# Changes to a minibinder against a Daphnia Copia-like domain protein

The target is a retrotransposon Copia-like N-terminal domain-containing protein from Daphnia.

Target sequence: MATSPLKDVGHLTKFDGTNFTRWQQGLMLILEQHELLPIINGTEVKPSEIITDNTVKNAKAISNWCRKDCTVRNYIYATITDELRDTLCTSTLAADMYQRVRNQQLSLR

Starting binder: MISEKVKKRYRTIKQPLTLFDDFLKYYFEGKENGELTEEDEEEAKEFLRFFIRMLKKNLKKLIKEIKEE

Every structure and outcome here comes from computational prediction, and no affinity has been measured.

Design 1. Phe47Arg and Phe50Ile, made on the starting binder, our current lead, are predicted to bring a large loss in complex formation. Both positions lie in the binder's second helix. Phe47 rests against target Leu6, Thr71, Asn74 and Tyr75, and Phe50 against Leu6, Tyr77 and Ala78. The variant cannot be placed reliably on the target. A charge and a smaller side chain probably suit this largely nonpolar patch poorly, though we cannot apportion the blame.

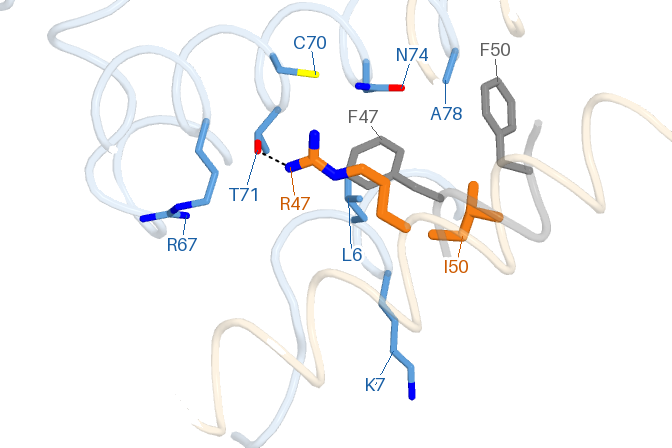
Phe47Arg and Phe50Ile near target Leu6, Thr71, Asn74 and Ala78, with old side chains gray, new ones orange and target residues blue. In every panel, a dashed line is a polar contact in that particular model; the description keeps to bonds found in a majority of the models.

Design 2. If the binder acquires Glu46Gln, Phe47Tyr and Lys61Pro, the complex is expected to be much less stable. Again no dependable pose emerges. In the lead, Glu46 pairs with target Lys7 and Lys61 with target Asp82, and the changes remove both charges. They also add a hydroxyl to a packed ring and put proline into the second helix. Any of these could be responsible.

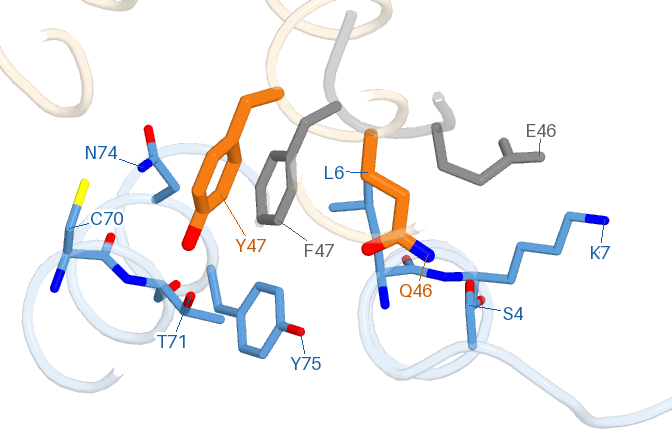
Phe47Tyr and Glu46Gln, laid onto the earlier pose, near target Leu6, Lys7, Asn74 and Tyr75.

Design 3. The Tyr27Glu, Leu36Tyr variant is predicted to be a far weaker binder than the current lead. In the first helix, Tyr27 only grazes target Arg67, whereas Glu27 lies against it and hydrogen-bonds to target Thr71. But Tyr36, in the connecting loop, gives up the leucine's hold on Arg67. The binder shifts, losing contact with target Ser63 and Lys60, so the local gain seems to come at the expense of the overall fit.

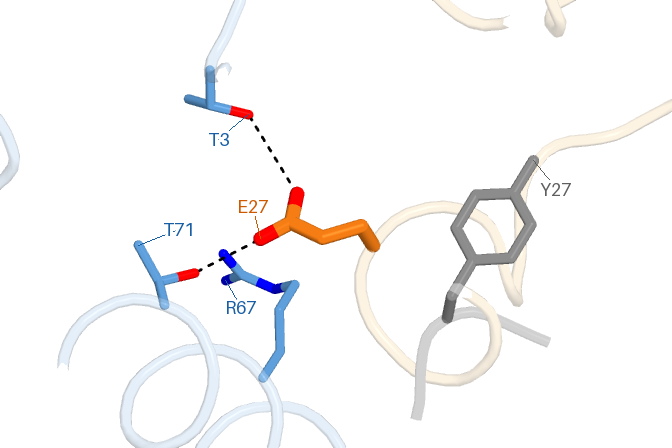
Tyr27Glu with target Thr3, Arg67 and Thr71.

Design 4. With the current lead as the baseline, Asp22Asn and Phe47Asn sharply lower predicted affinity. The first removes the charge that pairs with target Arg73, and the second leaves a small polar group where a ring covered target Leu6 and Tyr75. The model finds no convincing arrangement. Phe47 is replaced in every design that has lost its pose, which suggests it matters, although it has never been changed alone.

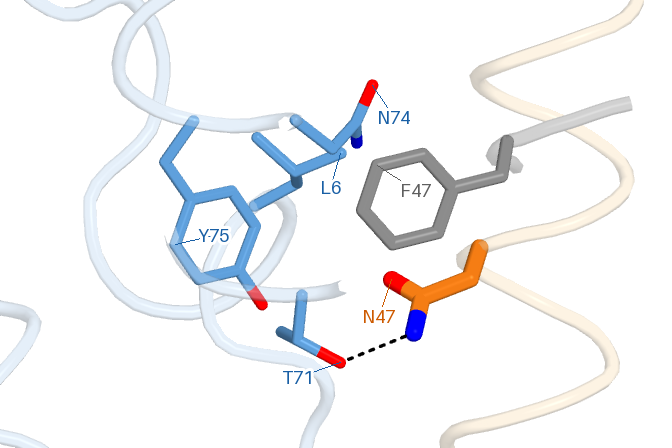
Phe47Asn with target Leu6, Thr71, Asn74 and Tyr75.

Design 5. As for Gln15Phe, the modelled binder ends up binding about as well as before. Gln15, in the first helix, just brushes target Arg85, Cys89 and Thr90. The ring settles against target Tyr77, Leu88, Cys89, Thr90 and Met97, a seemingly good hydrophobic match. Binder Phe51 meanwhile leaves target Asn74, which may offset the benefit. The lead stays as it is.

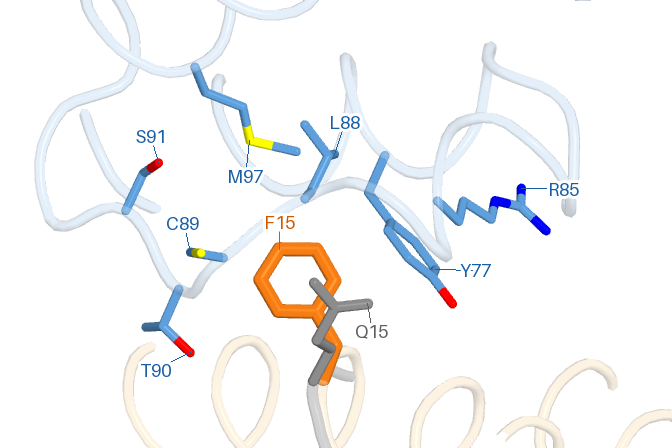
Gln15Phe with target Tyr77, Leu88, Cys89, Thr90 and Met97.

Design 6. Evaluating Leu19Phe suggests poorer predicted binding. A helical turn further on, Leu19 sits against target Tyr77, and phenylalanine extends that contact to Cys89 and Met97. Some new contacts appear elsewhere, but binder Glu43 loses its hydrogen bonds to target Ser4 and the Leu6 backbone, and Lys61 parts from target Asp82. The extra bulk may disturb how the second helix sits.

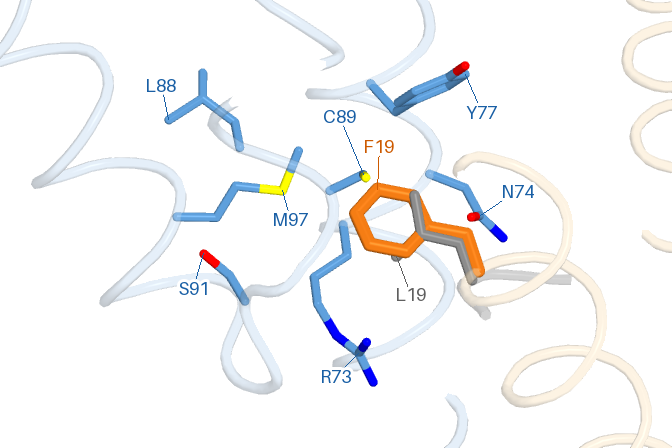
Leu19Phe with target Tyr77, Cys89 and Met97.

Design 7. The computed consequence of Asp40Glu is a gain in complex formation. Asp40, early in the second helix, makes no lasting contact, while Glu40 forms a salt bridge with target Arg67. The additional methylene presumably gives the same charge the reach it needs. Binder Lys8 also pairs with target Asp86, though Phe47 slips off target Thr71. This design becomes the current lead.

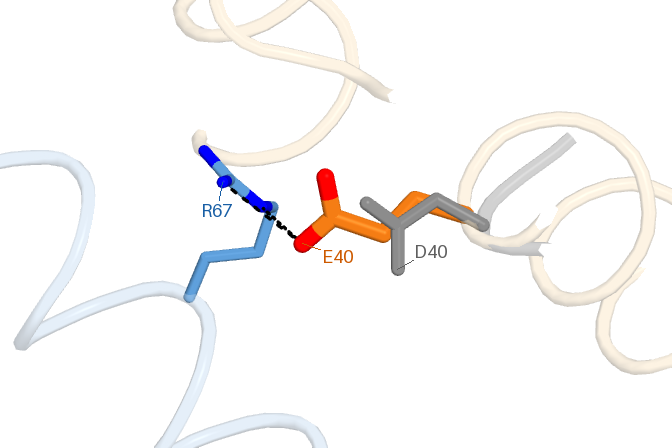
Asp40Glu with target Arg67.

Design 8. Assuming the binder takes on Phe23Leu, Glu39Asp and Glu43Ile, the complex should be more stable in the model. In the first helix, Leu23 fits against target Cys70 and Asn74, which the phenylalanine hardly reached. In the second, Asp39 hydrogen-bonds to target His34, where Glu39 had no regular partner. Ile43 also meets His34, giving up the glutamate's hydrogen bonds to target Ser4, Leu6 and Tyr75. Those bonds appear dispensable in this combination, and all three changes are carried forward with shared credit.

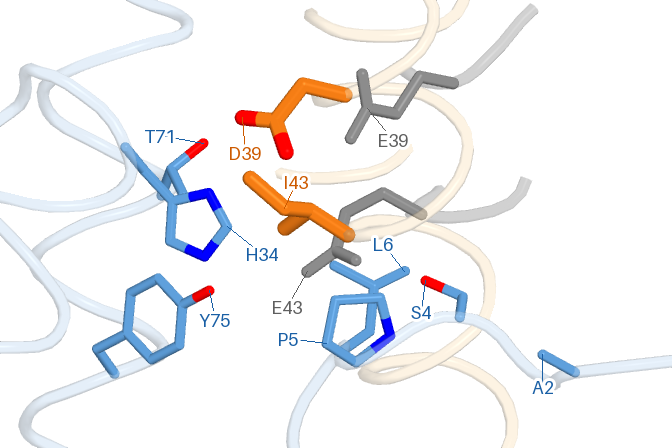
Glu43Ile and Glu39Asp with target Ser4, Leu6, His34 and Tyr75.

Design 9. The Glu40Arg variant is expected to bind more weakly than the current lead. Reversing the charge breaks the salt bridge with target Arg67, and the new arginine turns to the target's His34 backbone and Leu36. Binder Glu35 takes over the pairing with Arg67, but Tyr27 loses the contacts it makes in the lead with target Arg67 and Thr71. Repulsion between the arginines is a plausible cause.

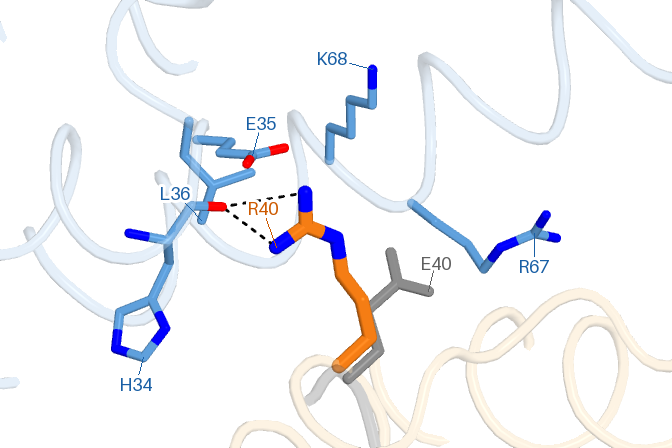
Glu40Arg with the target's His34, Leu36 and Arg67.

Design 10. Relative to the current lead, Asp22Leu, Glu29Tyr and Leu36Met lower the computed affinity. Leu22 lies against target Cys70, which Asp22 only skimmed, and Met36 keeps the contact with target Arg67. Tyr29, late in the first helix, still meets target Ser63 but without the glutamate's hydrogen bond. Binder Glu40 also fits less closely against Arg67. Trading acidic groups for packing seems unprofitable here, though no change is isolated.

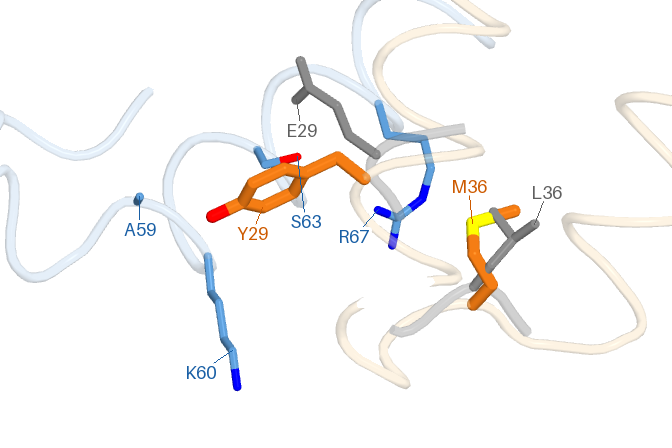
Glu29Tyr and Leu36Met with target Lys60, Ser63 and Arg67.

Design 11. With Tyr27Glu and Glu40Tyr, the binder ends up binding far worse in the prediction. Tyr27 lies along target Arg67 and hydrogen-bonds to target Thr71, and this time Glu27 holds neither. Tyr40 can lean on Arg67 but cannot form a salt bridge. The binder's loop also loosens, with Glu35 leaving target Asn64 and Leu36 leaving Arg67. Evidently an acid at 27 does not stand in for the one at 40.

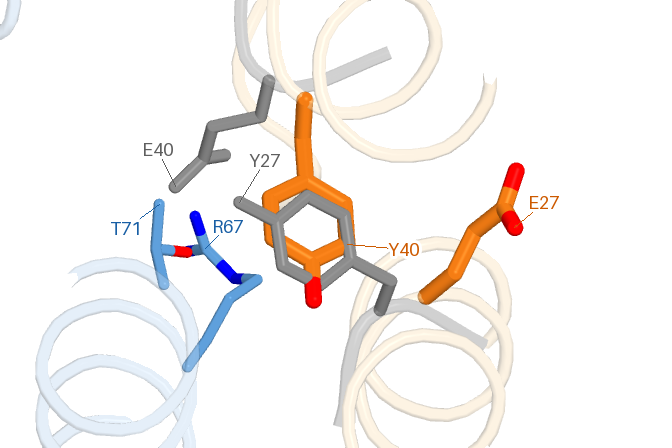
Tyr27Glu and Glu40Tyr with target Arg67 and Thr71.

Design 12. The calculation for Gln15Phe with Met54Asp points to better binding. Phe15 trades the glutamine's hydrogen bond to target Asp86 for packing against Tyr77 and Leu88, staying in touch with Arg85 and Cys89. In the second helix, Met54 simply rested on target Tyr77, whereas Asp54 hydrogen-bonds to it and pairs with target Arg85. Gln15Phe was neutral in design 5, so Asp54 is an attractive explanation, but the background has changed and the two may cooperate. Both enter the lead.

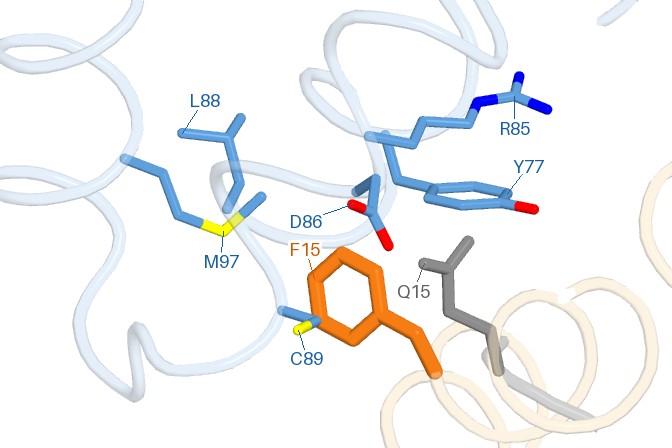
Gln15Phe with target Tyr77, Arg85, Leu88 and Cys89.

Design 13. Ile43Val and Asp54Gly together give a predicted loss in complex formation. Val43 keeps the contact with target His34 and adds Tyr75, so little seems amiss there. Gly54 has no side chain to engage target Tyr77 or Arg85, and glycine also tends to weaken a helix. That makes it the likelier cause, although the two are not separated.

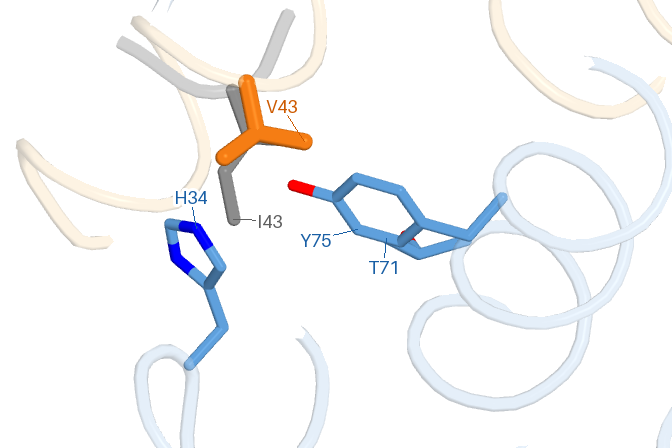
Ile43Val with target His34, Thr71 and Tyr75.

Design 14. Should the binder acquire Leu19Gly, Leu23Arg and Asn33His, the modelled complex becomes much less stable. Leu19 lies against target Arg73 and Tyr77, with a backbone hydrogen bond to Asn74, and glycine retains none of this. Arg23 moves from target Cys70 to Asn74 and Arg73, bringing like charges together. At the helix's end, His33 exchanges packing on target Lys60 for a backbone hydrogen bond to Arg67, and binder Glu29 and Glu35 lose their partners. Stripping the helix of these leucines probably contributes.

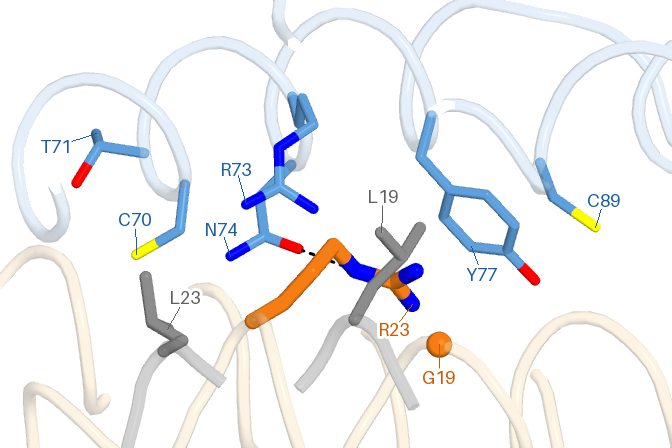
Leu23Arg and Leu19Gly with target Cys70, Arg73, Asn74 and Tyr77.

Design 15. The Phe15Ser, Glu40Leu variant is computed to be a much weaker binder than the current lead. Ser15 hydrogen-bonds to the backbone of target Arg85 and touches Asp86 and Cys89, but no longer reaches Tyr77 or Leu88. Leu40 loses the salt bridge and scarcely meets target Arg67, and binder Tyr27 lets go as well. New polar contacts from binder Lys8 apparently cannot cover losses at two separate sites.

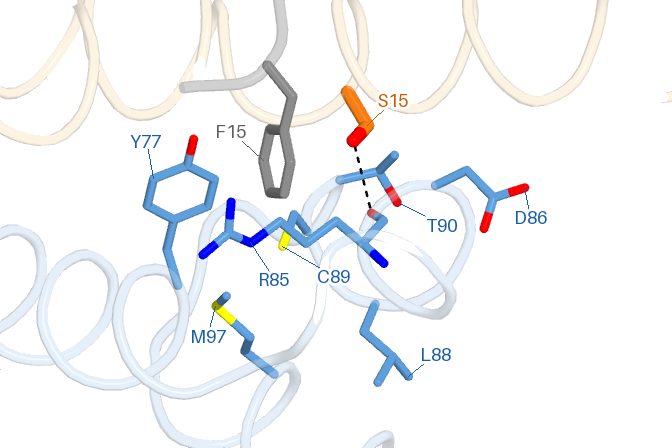
Phe15Ser with target Tyr77, Arg85, Asp86, Leu88 and Cys89.

Design 16. Against the current lead, Glu29Asp and Glu35Lys greatly reduce the expected affinity. Glu29 hydrogen-bonds to target Ser63, while the loop's Glu35 rests on target Asn64 and bonds through its backbone to Arg67. Neither replacement keeps a stable contact, and binder Leu19 and Glu40 lose some of theirs too. Aspartate may be too short, and lysine may be unwelcome near target Lys60 and Arg67.

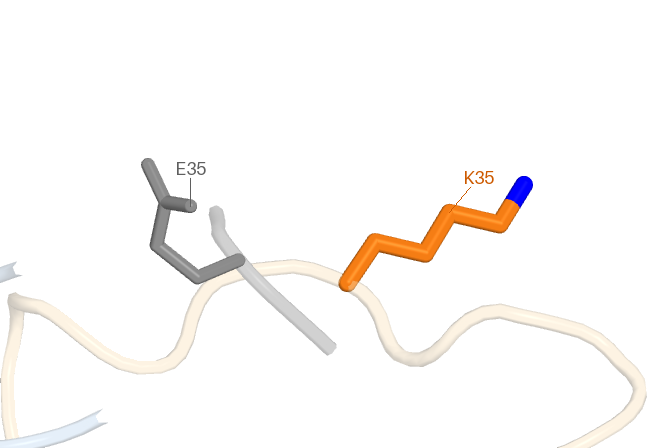
Glu35Lys, with the old binder laid onto the new pose and no target residue close enough to be drawn.

Design 17. As for Glu29Ser, the binder is predicted to bind worse. Serine still hydrogen-bonds to target Ser63 and nothing else visibly changes, so the contacts do not explain the result. Glutamate may contribute through its length or its greater liking for helices, but that is conjecture.

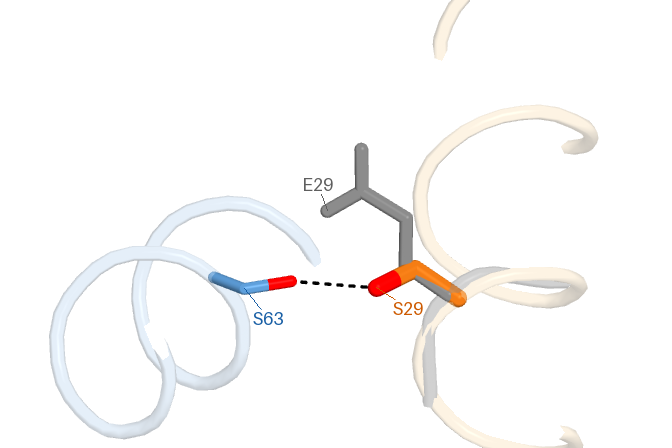
Glu29Ser with target Ser63.

Design 18. Modelling Ile2Leu with Pro16Gly suggests better binding. Position 2, at the binder's amino terminus, stays clear of the target in both forms. Pro16 rests against target Tyr77, which Gly16 hardly contacts. Further back along the first helix, Arg11 gains target Cys89 and Thr12 gains target Arg85, as Phe15 releases it. Removing a proline may let this helix settle differently, though neither change is tested alone. Both are kept.

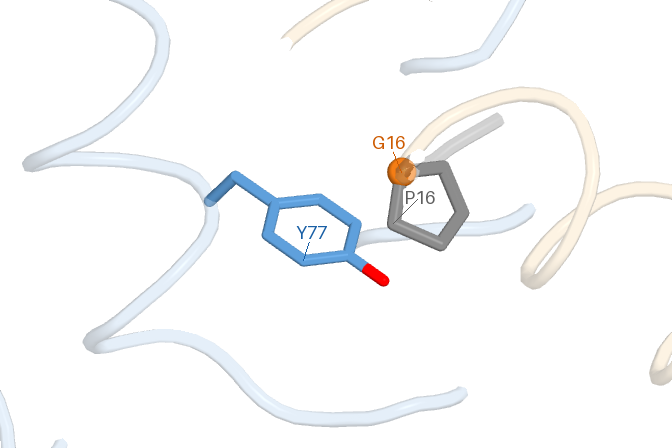
Pro16Gly with target Tyr77.

Design 18 is the best of the run, with a confidently modelled interface and far better predicted binding than the start. It carries Ile2Leu, Gln15Phe, Pro16Gly, Phe23Leu, Glu39Asp, Asp40Glu, Glu43Ile and Met54Asp.

Final binder: MLSEKVKKRYRTIKFGLTLFDDLLKYYFEGKENGELTEDEEEIAKEFLRFFIRDLKKNLKKLIKEIKEE

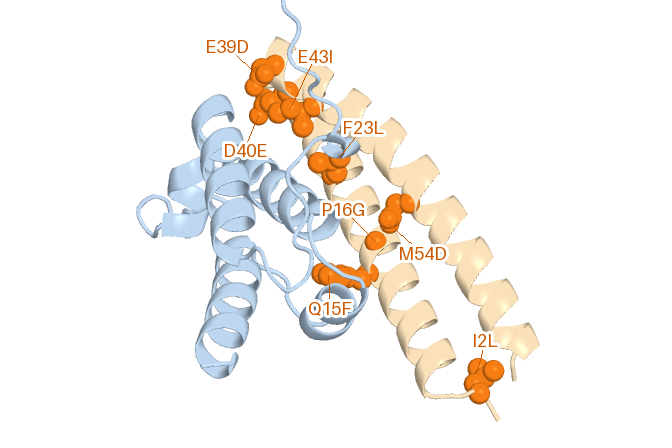
The whole final complex, with the target pale blue, the binder pale orange and the side chains that differ from the start as orange spheres.

The predictions favor a hydrophobic center supplied by both binder helices. Leucines at 19 and 23 cover the target helix from Cys70 to Tyr77, Phe47 and Phe50 meet target Val9 and the stretch from Asn74 to Ala78, and Phe15 reaches target Leu88, Cys89 and Met97. Added bulk is no guarantee, since phenylalanine alone is neutral at 15 and unfavorable at 19.

Around that center, they favor well-placed acids. The clearest case is glutamate at binder position 40, facing target Arg67, where both the shorter aspartate and the oppositely charged arginine fare worse. Glutamate at 29, by target Ser63, also outperforms serine in a direct comparison. Support comes only from combined changes for Asp54 at target Tyr77 and Arg85, Asp39 and Ile43 at target His34, and Tyr27, Glu35 and Leu36 around target Asn64 and Arg67. In the final model, binder Asp22 also pairs with target Arg73, and Lys8, Arg9, Arg11 and Lys61 meet the acidic patch of target Asp82, Glu83 and Asp86.

The predictions argue against positive charge near target Arg67 and, less directly, against small or polar replacements in the hydrophobic center and proline within the binder's helices. Above all, they favor changes that add a contact while leaving the rest of the binder well seated.